Mutating a minibinder against a MazF family transcriptional regulator

The target is a MazF family transcriptional regulator from Polyporales, or possibly one domain of it: MSAPLALNHDENVYLTVTITSSSPFAVNPAALVVHPSLTHLGMVGQLRDVQLLSVPRESWPRLQGEVLSALNALDGVRRVDVQDPPRMRAKRGGDEL

The starting design is a 64-residue minibinder: SLEFLFWFFNPKTGKGLLVAAEEGSAEEIIAEMLEIKKEMEAEGYTMSEERMEQHKRAVREAAQ

Predicted structure:
């Protein structure tokens, strides 16, 4: 059995993109890759309306404005949310708060 | 795999949080999600009832 998904927040910024069910992105979510820095990773927890994308963390301070603008401009994209990284970092030291 | 990734949202900061579930039976994974939800609410992260049910369904289907 494979290990559970391990996100690498040290190397990537993760974005969730919520789409309308009638949008072309429901059939072809890879079309959300509208910027060369974006990588499409798949559905979030089998939520059909939420897609996971990543941007290299080293590029994010420079690119965040244009990446967010490009995604929010797409017809059928309801919202884009940036993900905090705290749970994967805490796993290493047990239940450290 | 992204199959057991739970998504929370913090309306105060506008940021999301993705939590990967540990191994277990479907019901053990769901119980873990519910405990994490209590912890995350203390941190300001929420999950709607509709989203919670979507995650539960997905976990149960993947375990079959």
């Amino acid at each position: 059995m494979s290990a559970p998904l391990a996100l690498n927040h040290d190397e990537n910024v993760y974005l969730t993109v919520t789409i309308t069910s009638s949008s072309p992105f429901a059939v072809n979510p890879a079309a959300l890759v509208v910027h060369p820095s974006l990588t499409h990773l798949g559905m979030v927890g089998q939520l059909r309306d939420v897609q996971l994308l990543s941007v290299p963390r080293e590029s994010w301070p420079r690119l965040q404005g244009e990446v967010l603008s490009a995604l929010n401009a797409l017809d059928g994209v309801r919202r884009v949310d940036v993900q905090d990284p705290p749970r994967m970092r805490a796993k290493r030291g047990g239940d450290e708060l | 795999s992204l199959e057991f990734l739970f998504w929370f949202f913090n309306p105060k900061t506008g940021k999301g949080l993705l939590v990967a579930a540990e191994e277990g039976s479907a019901e053990e994974i769901i119980a873990e999600m519910l405990e994490i939800k209590k912890e995350m609410e203390a941190e300001g992260y929420t999950m709607s009832e509709e989203r919670m049910e979507q995650h539960k369904r997905a976990v149960r289907e993947a375990a079959q």

The site takes in target strand residues, including Thr16, Val50 and Val82, and three loop regions: one around Leu5 and Leu7, one from Val44 to Asp49, and one from Gln83 to Arg89. The binder meets it mainly with two strands and its second helix. All structures and outcomes here come from computation, and none from experiment. Each step mutates the running best, which at first is the starting design.

Step 1 is Glu23Ala, on the binder's second strand, where the glutamate has no lasting contact with the target. Taken alone, this variant is predicted to bind more tightly than the starting design. The alanine makes no lasting contact either, but binder Glu3 now rests on target Leu5 and binder Leu18 reaches target Leu52, while binder Trp7 leaves target Asp81. The benefit is probably indirect. Glu23Ala is carried forward.

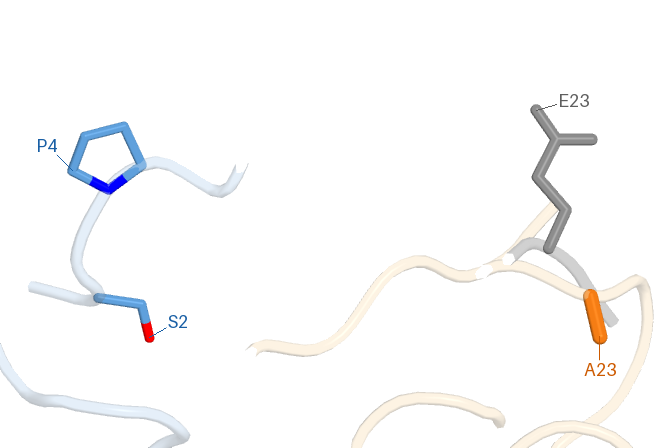
Glu23Ala with target Ser2 and Pro4, showing the old side chain in gray, the new one in orange and target residues in blue. Here and below, any dashes link polar atoms that lie close in one sampled model; the description keeps to bonds found in a majority of the models.

Step 2 is Ala58Ile, on the second helix, where the alanine sits against target Gln46. Against the running best, it is predicted to make a much poorer binder. Isoleucine still meets Gln46, but the hydrogen bond from binder Trp7 to target Gln83 is lost. The extra bulk may push on the target loop and disturb the fit farther away.

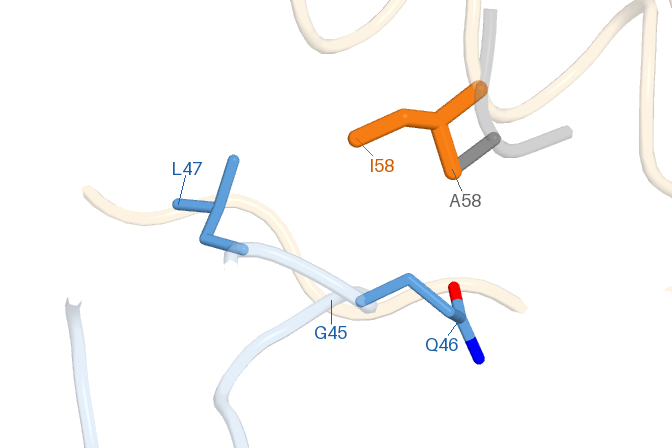
Ala58Ile with target Gly45, Gln46 and Leu47.

Step 3 is Gly16Thr, on the second strand, where the glycine forms backbone hydrogen bonds with target Val82 and Asp84. All told, the variant is expected to bind far more weakly. The binder shifts, and its threonine lies against target Asp81 and hydrogen bonds to target Gln83 in place of the backbone pairing. Binder Trp7 loses its own bond to Gln83. Having no side chain probably lets glycine bring the two backbones close together.

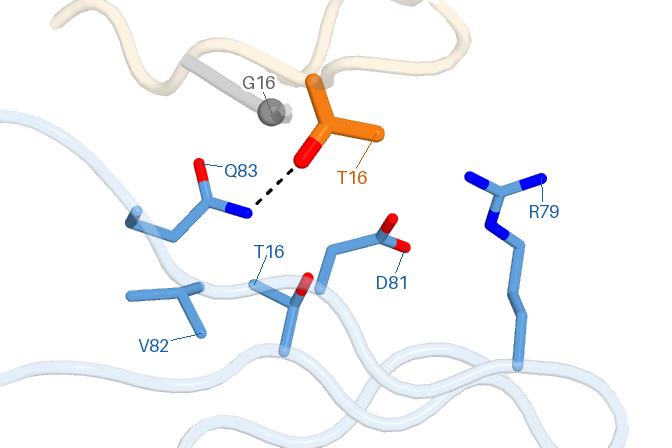
Gly16Thr with target Thr16, Arg79, Asp81, Val82 and Gln83.

Step 4 is Tyr45Leu, in a binder loop, where the tyrosine hydrogen bonds to target Asp84. The sequence containing it is predicted to bind much more loosely, and it cannot be placed reliably on the target. Leucine is shorter and has no hydroxyl to offer the aspartate, which may account for the loss.

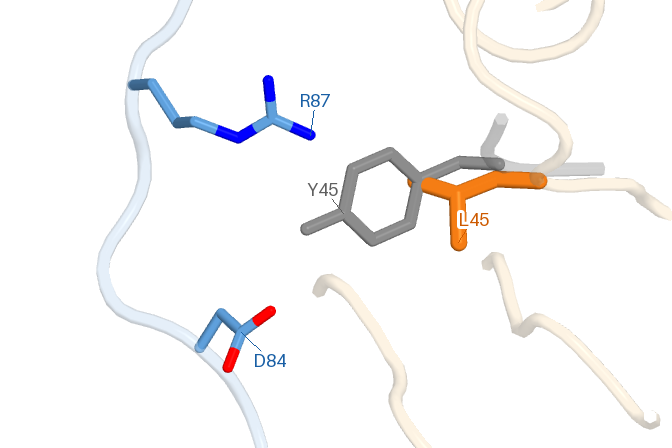
Tyr45Leu with target Asp84 and Arg87.

Step 5 combines Glu3Asn, Gly16Ser and Leu17Met. Binder Glu3, on the first strand, touches target Leu5. On the second, Gly16 pairs with the target backbone, and Leu17 makes a backbone hydrogen bond to target Gln83 and leans on target Asp84. The resulting interface is predicted to be far less stable. The asparagine keeps the Leu5 contact, the serine trades the pairing for hydrogen bonds to target Thr16 and Gln83, and the methionine only grazes target Gln83 and Arg87. Loosening of the second strand is a likely cause, though the three effects cannot be separated here.

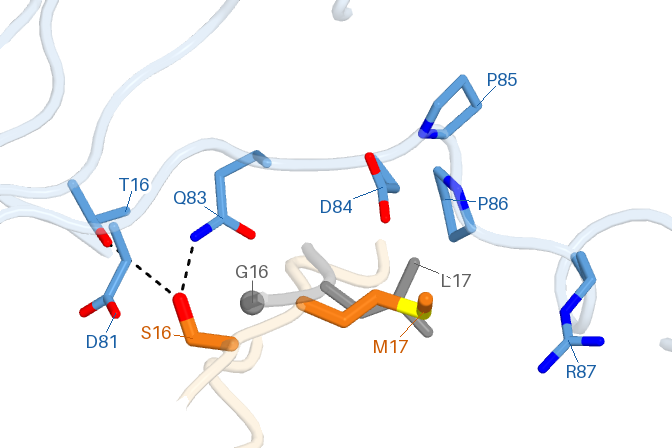
Gly16Ser and Leu17Met with target Thr16, Asp81 and Gln83 through Arg87.

Step 6 combines Gly14Tyr, Glu43Met and Tyr45Arg. Binder Gly14, on the second strand, brushes target Asp81, Glu43 on the first helix forms a salt bridge with target Arg87, and Tyr45 bonds to target Asp84. With these mutations, predicted binding gets much worse. No dependable arrangement of the complex emerges, so there are no new contacts to read. Removing two polar links to the same target loop could contribute, as could the bulk added at position 14.

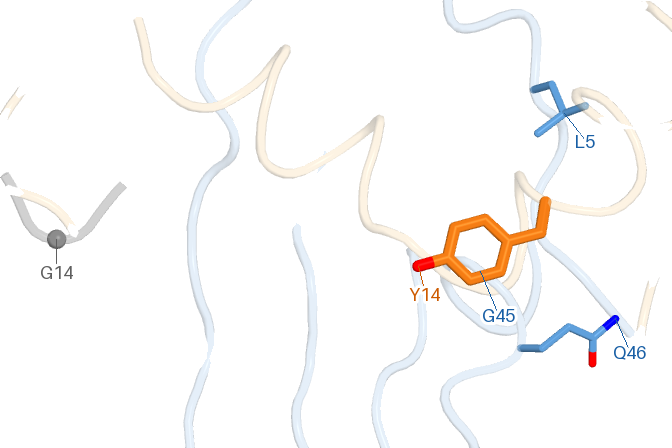
Gly14Tyr laid onto the earlier design's pose, with target Leu5, Gly45 and Gln46.

Step 7 combines Glu3Phe, Trp7Tyr and Tyr45Arg. Binder Glu3 touches target Leu5 and binder Tyr45 bonds to target Asp84, while Trp7, on the first strand, covers target Thr16, Val44 and Val50 and bonds to Gln83. This variant is expected to bind far less tightly than the running best. The binder moves, and the phenylalanine meets target Leu5 and Met88. The new tyrosine bonds to target Thr18 and Arg79 instead of Gln83, and the arginine lands near target Arg87. Charge repulsion and the loss of the tryptophan's fit are both plausible costs.

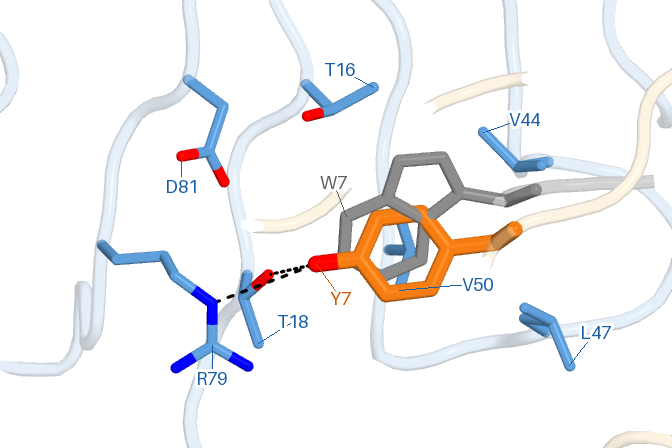
Trp7Tyr with target Thr16, Thr18, Val44, Val50 and Arg79.

Step 8 combines Glu39Gln, Glu43Asp and His55Tyr. On the binder's first helix, Glu39 skims target Arg89 and Glu43 pairs with target Arg87. On the second, His55 rests on target Leu47. Against the running best, the set is predicted to leave a much poorer binder. The glutamine still skims Arg89, but the aspartate loses the salt bridge, probably because it is shorter. The tyrosine stays on Leu47, while binder Gln54 and Ala58 lose touch with that target loop, suggesting that the larger ring displaces them.

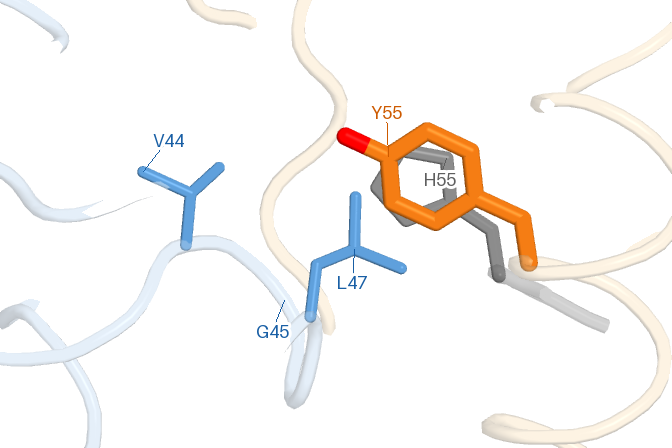
His55Tyr with target Val44, Gly45 and Leu47.

Step 9 is His55Glu, which changes only the histidine lying against target Leu47. All told, the variant is modelled as binding much more weakly, and no convincing bound position is found. A negative charge may be poorly suited to a spot beside a hydrophobic leucine, on a target loop that also carries Asp49.

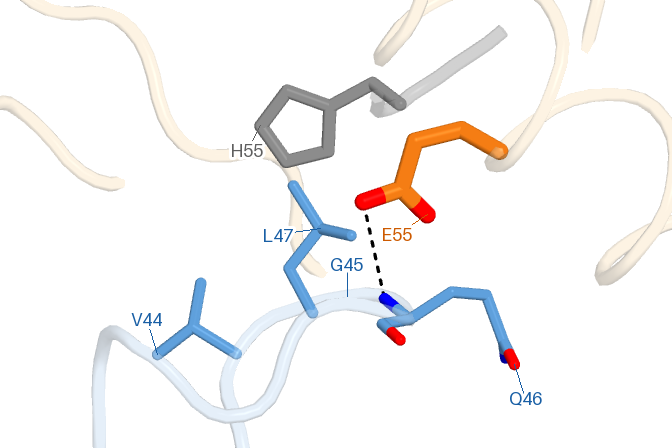
His55Glu with target Val44, Gly45, Gln46 and Leu47.

Step 10 is Gly16Ser alone, at the glycine paired with target Val82 and Asp84. This sequence is expected to bind more loosely. The serine hydrogen bonds to target Thr16, Asp81 and Gln83, but the binder shifts, losing both the backbone pairing and the bond from its Trp7 to Gln83. The new polar contacts apparently do not repay that loss. The penalty is milder than with threonine, consistent with serine's smaller size.

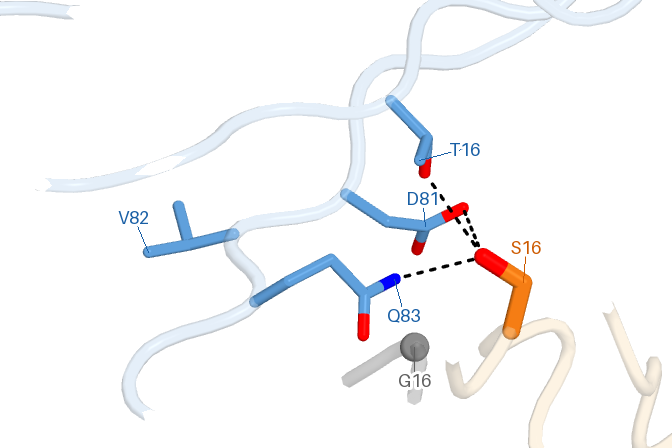
Gly16Ser with target Thr16, Asp81, Val82 and Gln83.

Step 11 is Glu3Leu, where the binder's glutamate lies against target Leu5. The modelled interface after this mutation is plausibly less stable. Leucine touches the same residue, and although two leucines might seem a natural match, the contacts do not explain the decline.

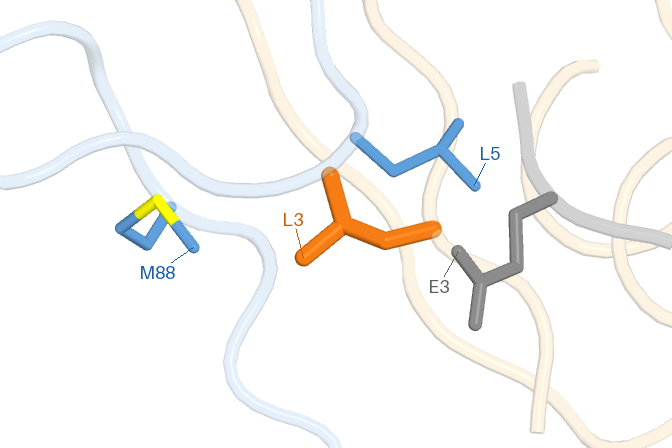
Glu3Leu with target Leu5 and Met88.

Step 12 combines Lys15Gln, Gly16Ser and Arg51Lys. Binder Lys15 lies along target Val82 and Asp84, the backbone partners of binder Gly16. Arg51, on the second helix, touches target Leu47 and forms a salt bridge with target Asp49. Here computed binding gets worse. The new lysine preserves both of the arginine's contacts, whereas the glutamine only brushes target Asp81. The binder shifts and the serine bonds as in step 10, so Gly16Ser could explain much of the result.

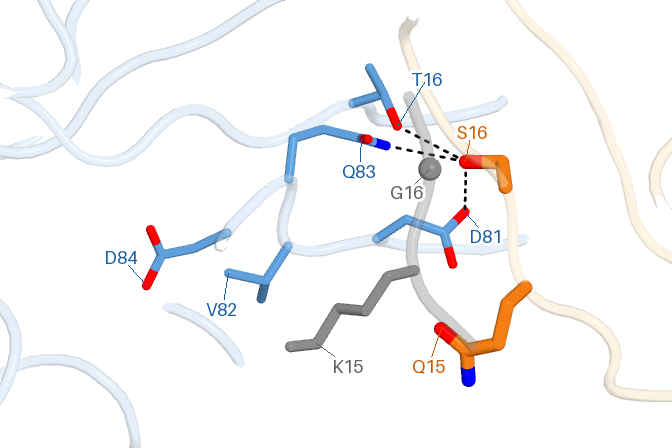
Gly16Ser and Lys15Gln with target Thr16 and Asp81 through Asp84.

Step 13 combines Gly16Val, Glu43Gln and Ala58Val. The old residues supply, respectively, the backbone pairing with target Val82 and Asp84, the salt bridge to target Arg87 and the contact with target Gln46. The variant is computed to bind far less tightly than the running best, and its placement on the target is uncertain. It adds branched side chains at two small residues and removes a charge, any of which might matter.

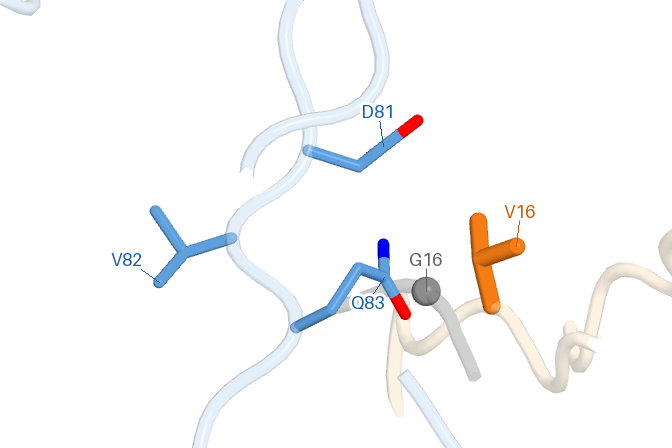
Gly16Val with target Asp81, Val82 and Gln83.

Step 14 is Leu18Tyr, on the second strand, where the leucine nestles among target Leu7, Leu52 and Gln83. Against the running best, it is predicted to give a far poorer binder, with no trustworthy model of the complex. This largely hydrophobic patch probably cannot accommodate a long, rigid ring with a polar tip.

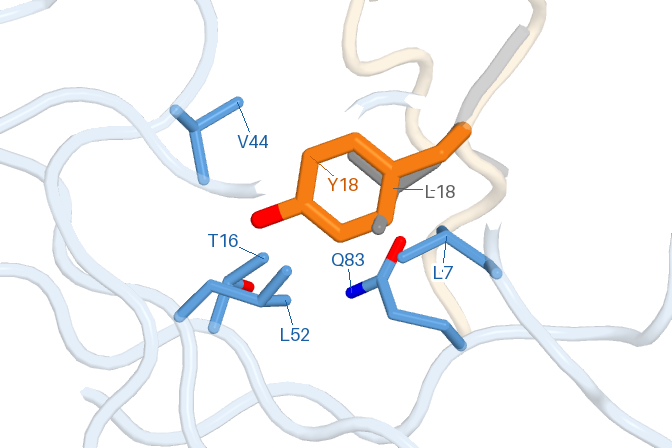
Leu18Tyr laid onto the earlier design's pose, with target Leu7, Thr16, Val44, Leu52 and Gln83.

Step 15 combines Phe4Val, Ile36Gln and His55Val. Binder Phe4, on the first strand, grazes target Leu5 and Gln46, Ile36 on the first helix has no lasting target contact, and His55 rests on target Leu47. All told, the variant is predicted to bind more strongly. Binder Val4 and Val55 only brush target Leu5 and Leu47, respectively, and Gln36 still makes no lasting contact. Elsewhere, binder Leu5 and Ala20 settle against target Leu5 and binder Trp7 regains target Asp81, while binder Phe9 and Leu18 give up target Arg79 and Leu52. Smaller side chains may let the binder seat better, but no single mutation can be credited. All three are carried forward.

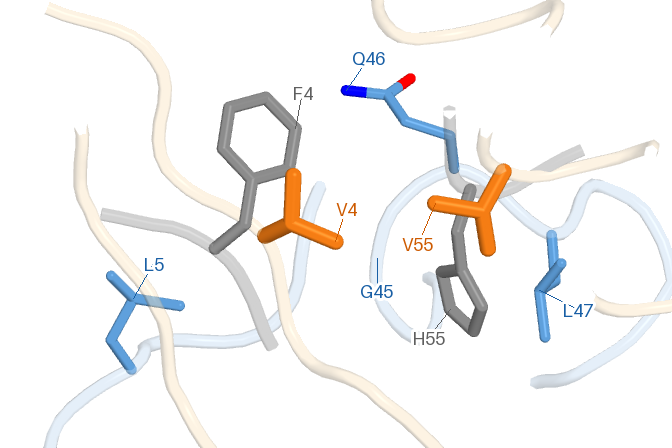
His55Val and Phe4Val with target Leu5, Gly45, Gln46 and Leu47.

Step 16 is Val55Phe, where the binder's valine makes only light contact with target Leu47. The sequence containing it is computed to bind much more loosely. The ring presses on target Gly45 and Leu47, and binder Phe9 regains target Arg79, so the result does not follow from lost contacts. As with tyrosine in step 8, a large ring here may crowd the target loop.

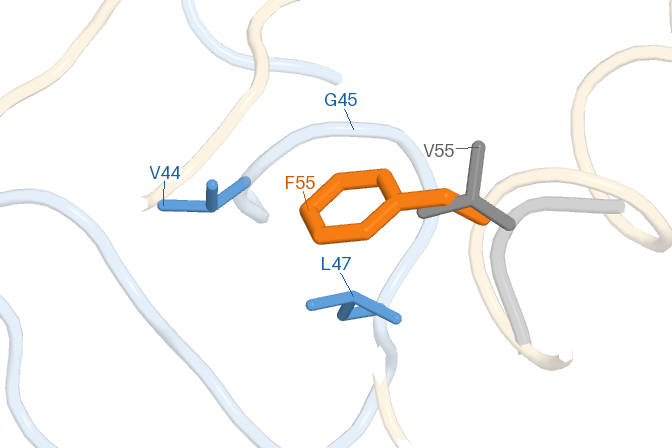
Val55Phe with target Val44, Gly45 and Leu47.

Step 17 is Ala58Leu, at the binder alanine beside target Gln46. The interface after this mutation is predicted to be much less stable. Leucine keeps that contact and binder Leu18 regains target Leu52, but binder Trp7 loses its hydrogen bond to target Gln83. Isoleucine broke the same bond, which points to size more than branching as the problem.

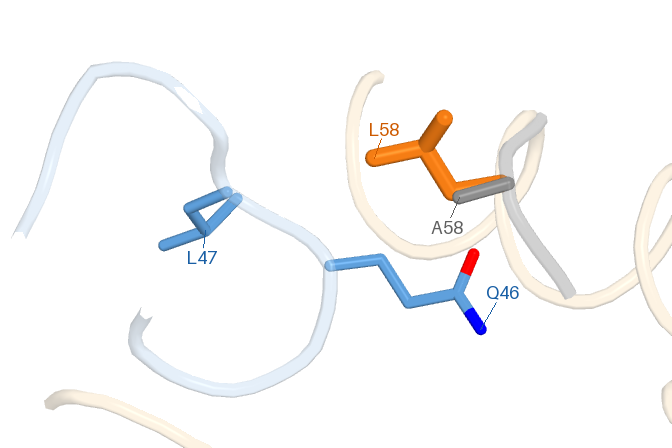
Ala58Leu with target Gln46 and Leu47.

The best design overall comes from step 15 and carries Phe4Val, Glu23Ala, Ile36Gln and His55Val. It is predicted to bind far better than the starting design, and its interface is modelled with confidence.

Its sequence is: SLEVLFWFFNPKTGKGLLVAAEAGSAEEIIAEMLEQKKEMEAEGYTMSEERMEQVKRAVREAAQ

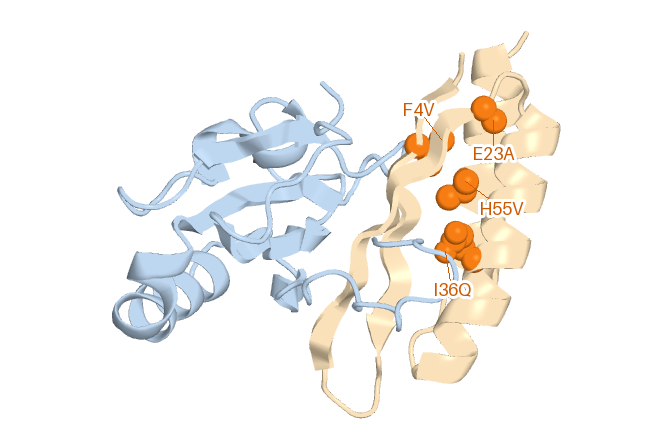
The whole final complex, with the target in pale blue, the binder in pale orange and the side chains that differ from the start as orange spheres.

The predictions favor a binder whose second strand pairs backbone to backbone with target Val82 and Asp84. That calls for glycine at binder position 16, flanked here by Lys15 and Leu17, since even serine disrupts the pairing. Alongside it, the favored design has Trp7 covering target Thr16 and Val50 and bonding to Gln83, and a medium-sized aliphatic residue, Leu18, against target Leu7.

The favored polar links run from binder Tyr45 to target Asp84, from binder Glu43 to target Arg87, and from a positive residue at binder position 51 to target Asp49. Of these, only position 45 is tested alone. On the helix facing target Gln46 and Leu47, the predictions favor small side chains: alanine at 58 and, in the best design, valine at 55.

On the binder, the changes to avoid are any side chain at 16, tyrosine at 18, leucine at 3, loss of the tyrosine at 45, a large ring or negative charge at 55, and extra bulk at 58. Keeping the backbone pairing and the Trp7 hydrogen bond is expected to serve binding better than adding contacts with larger side chains.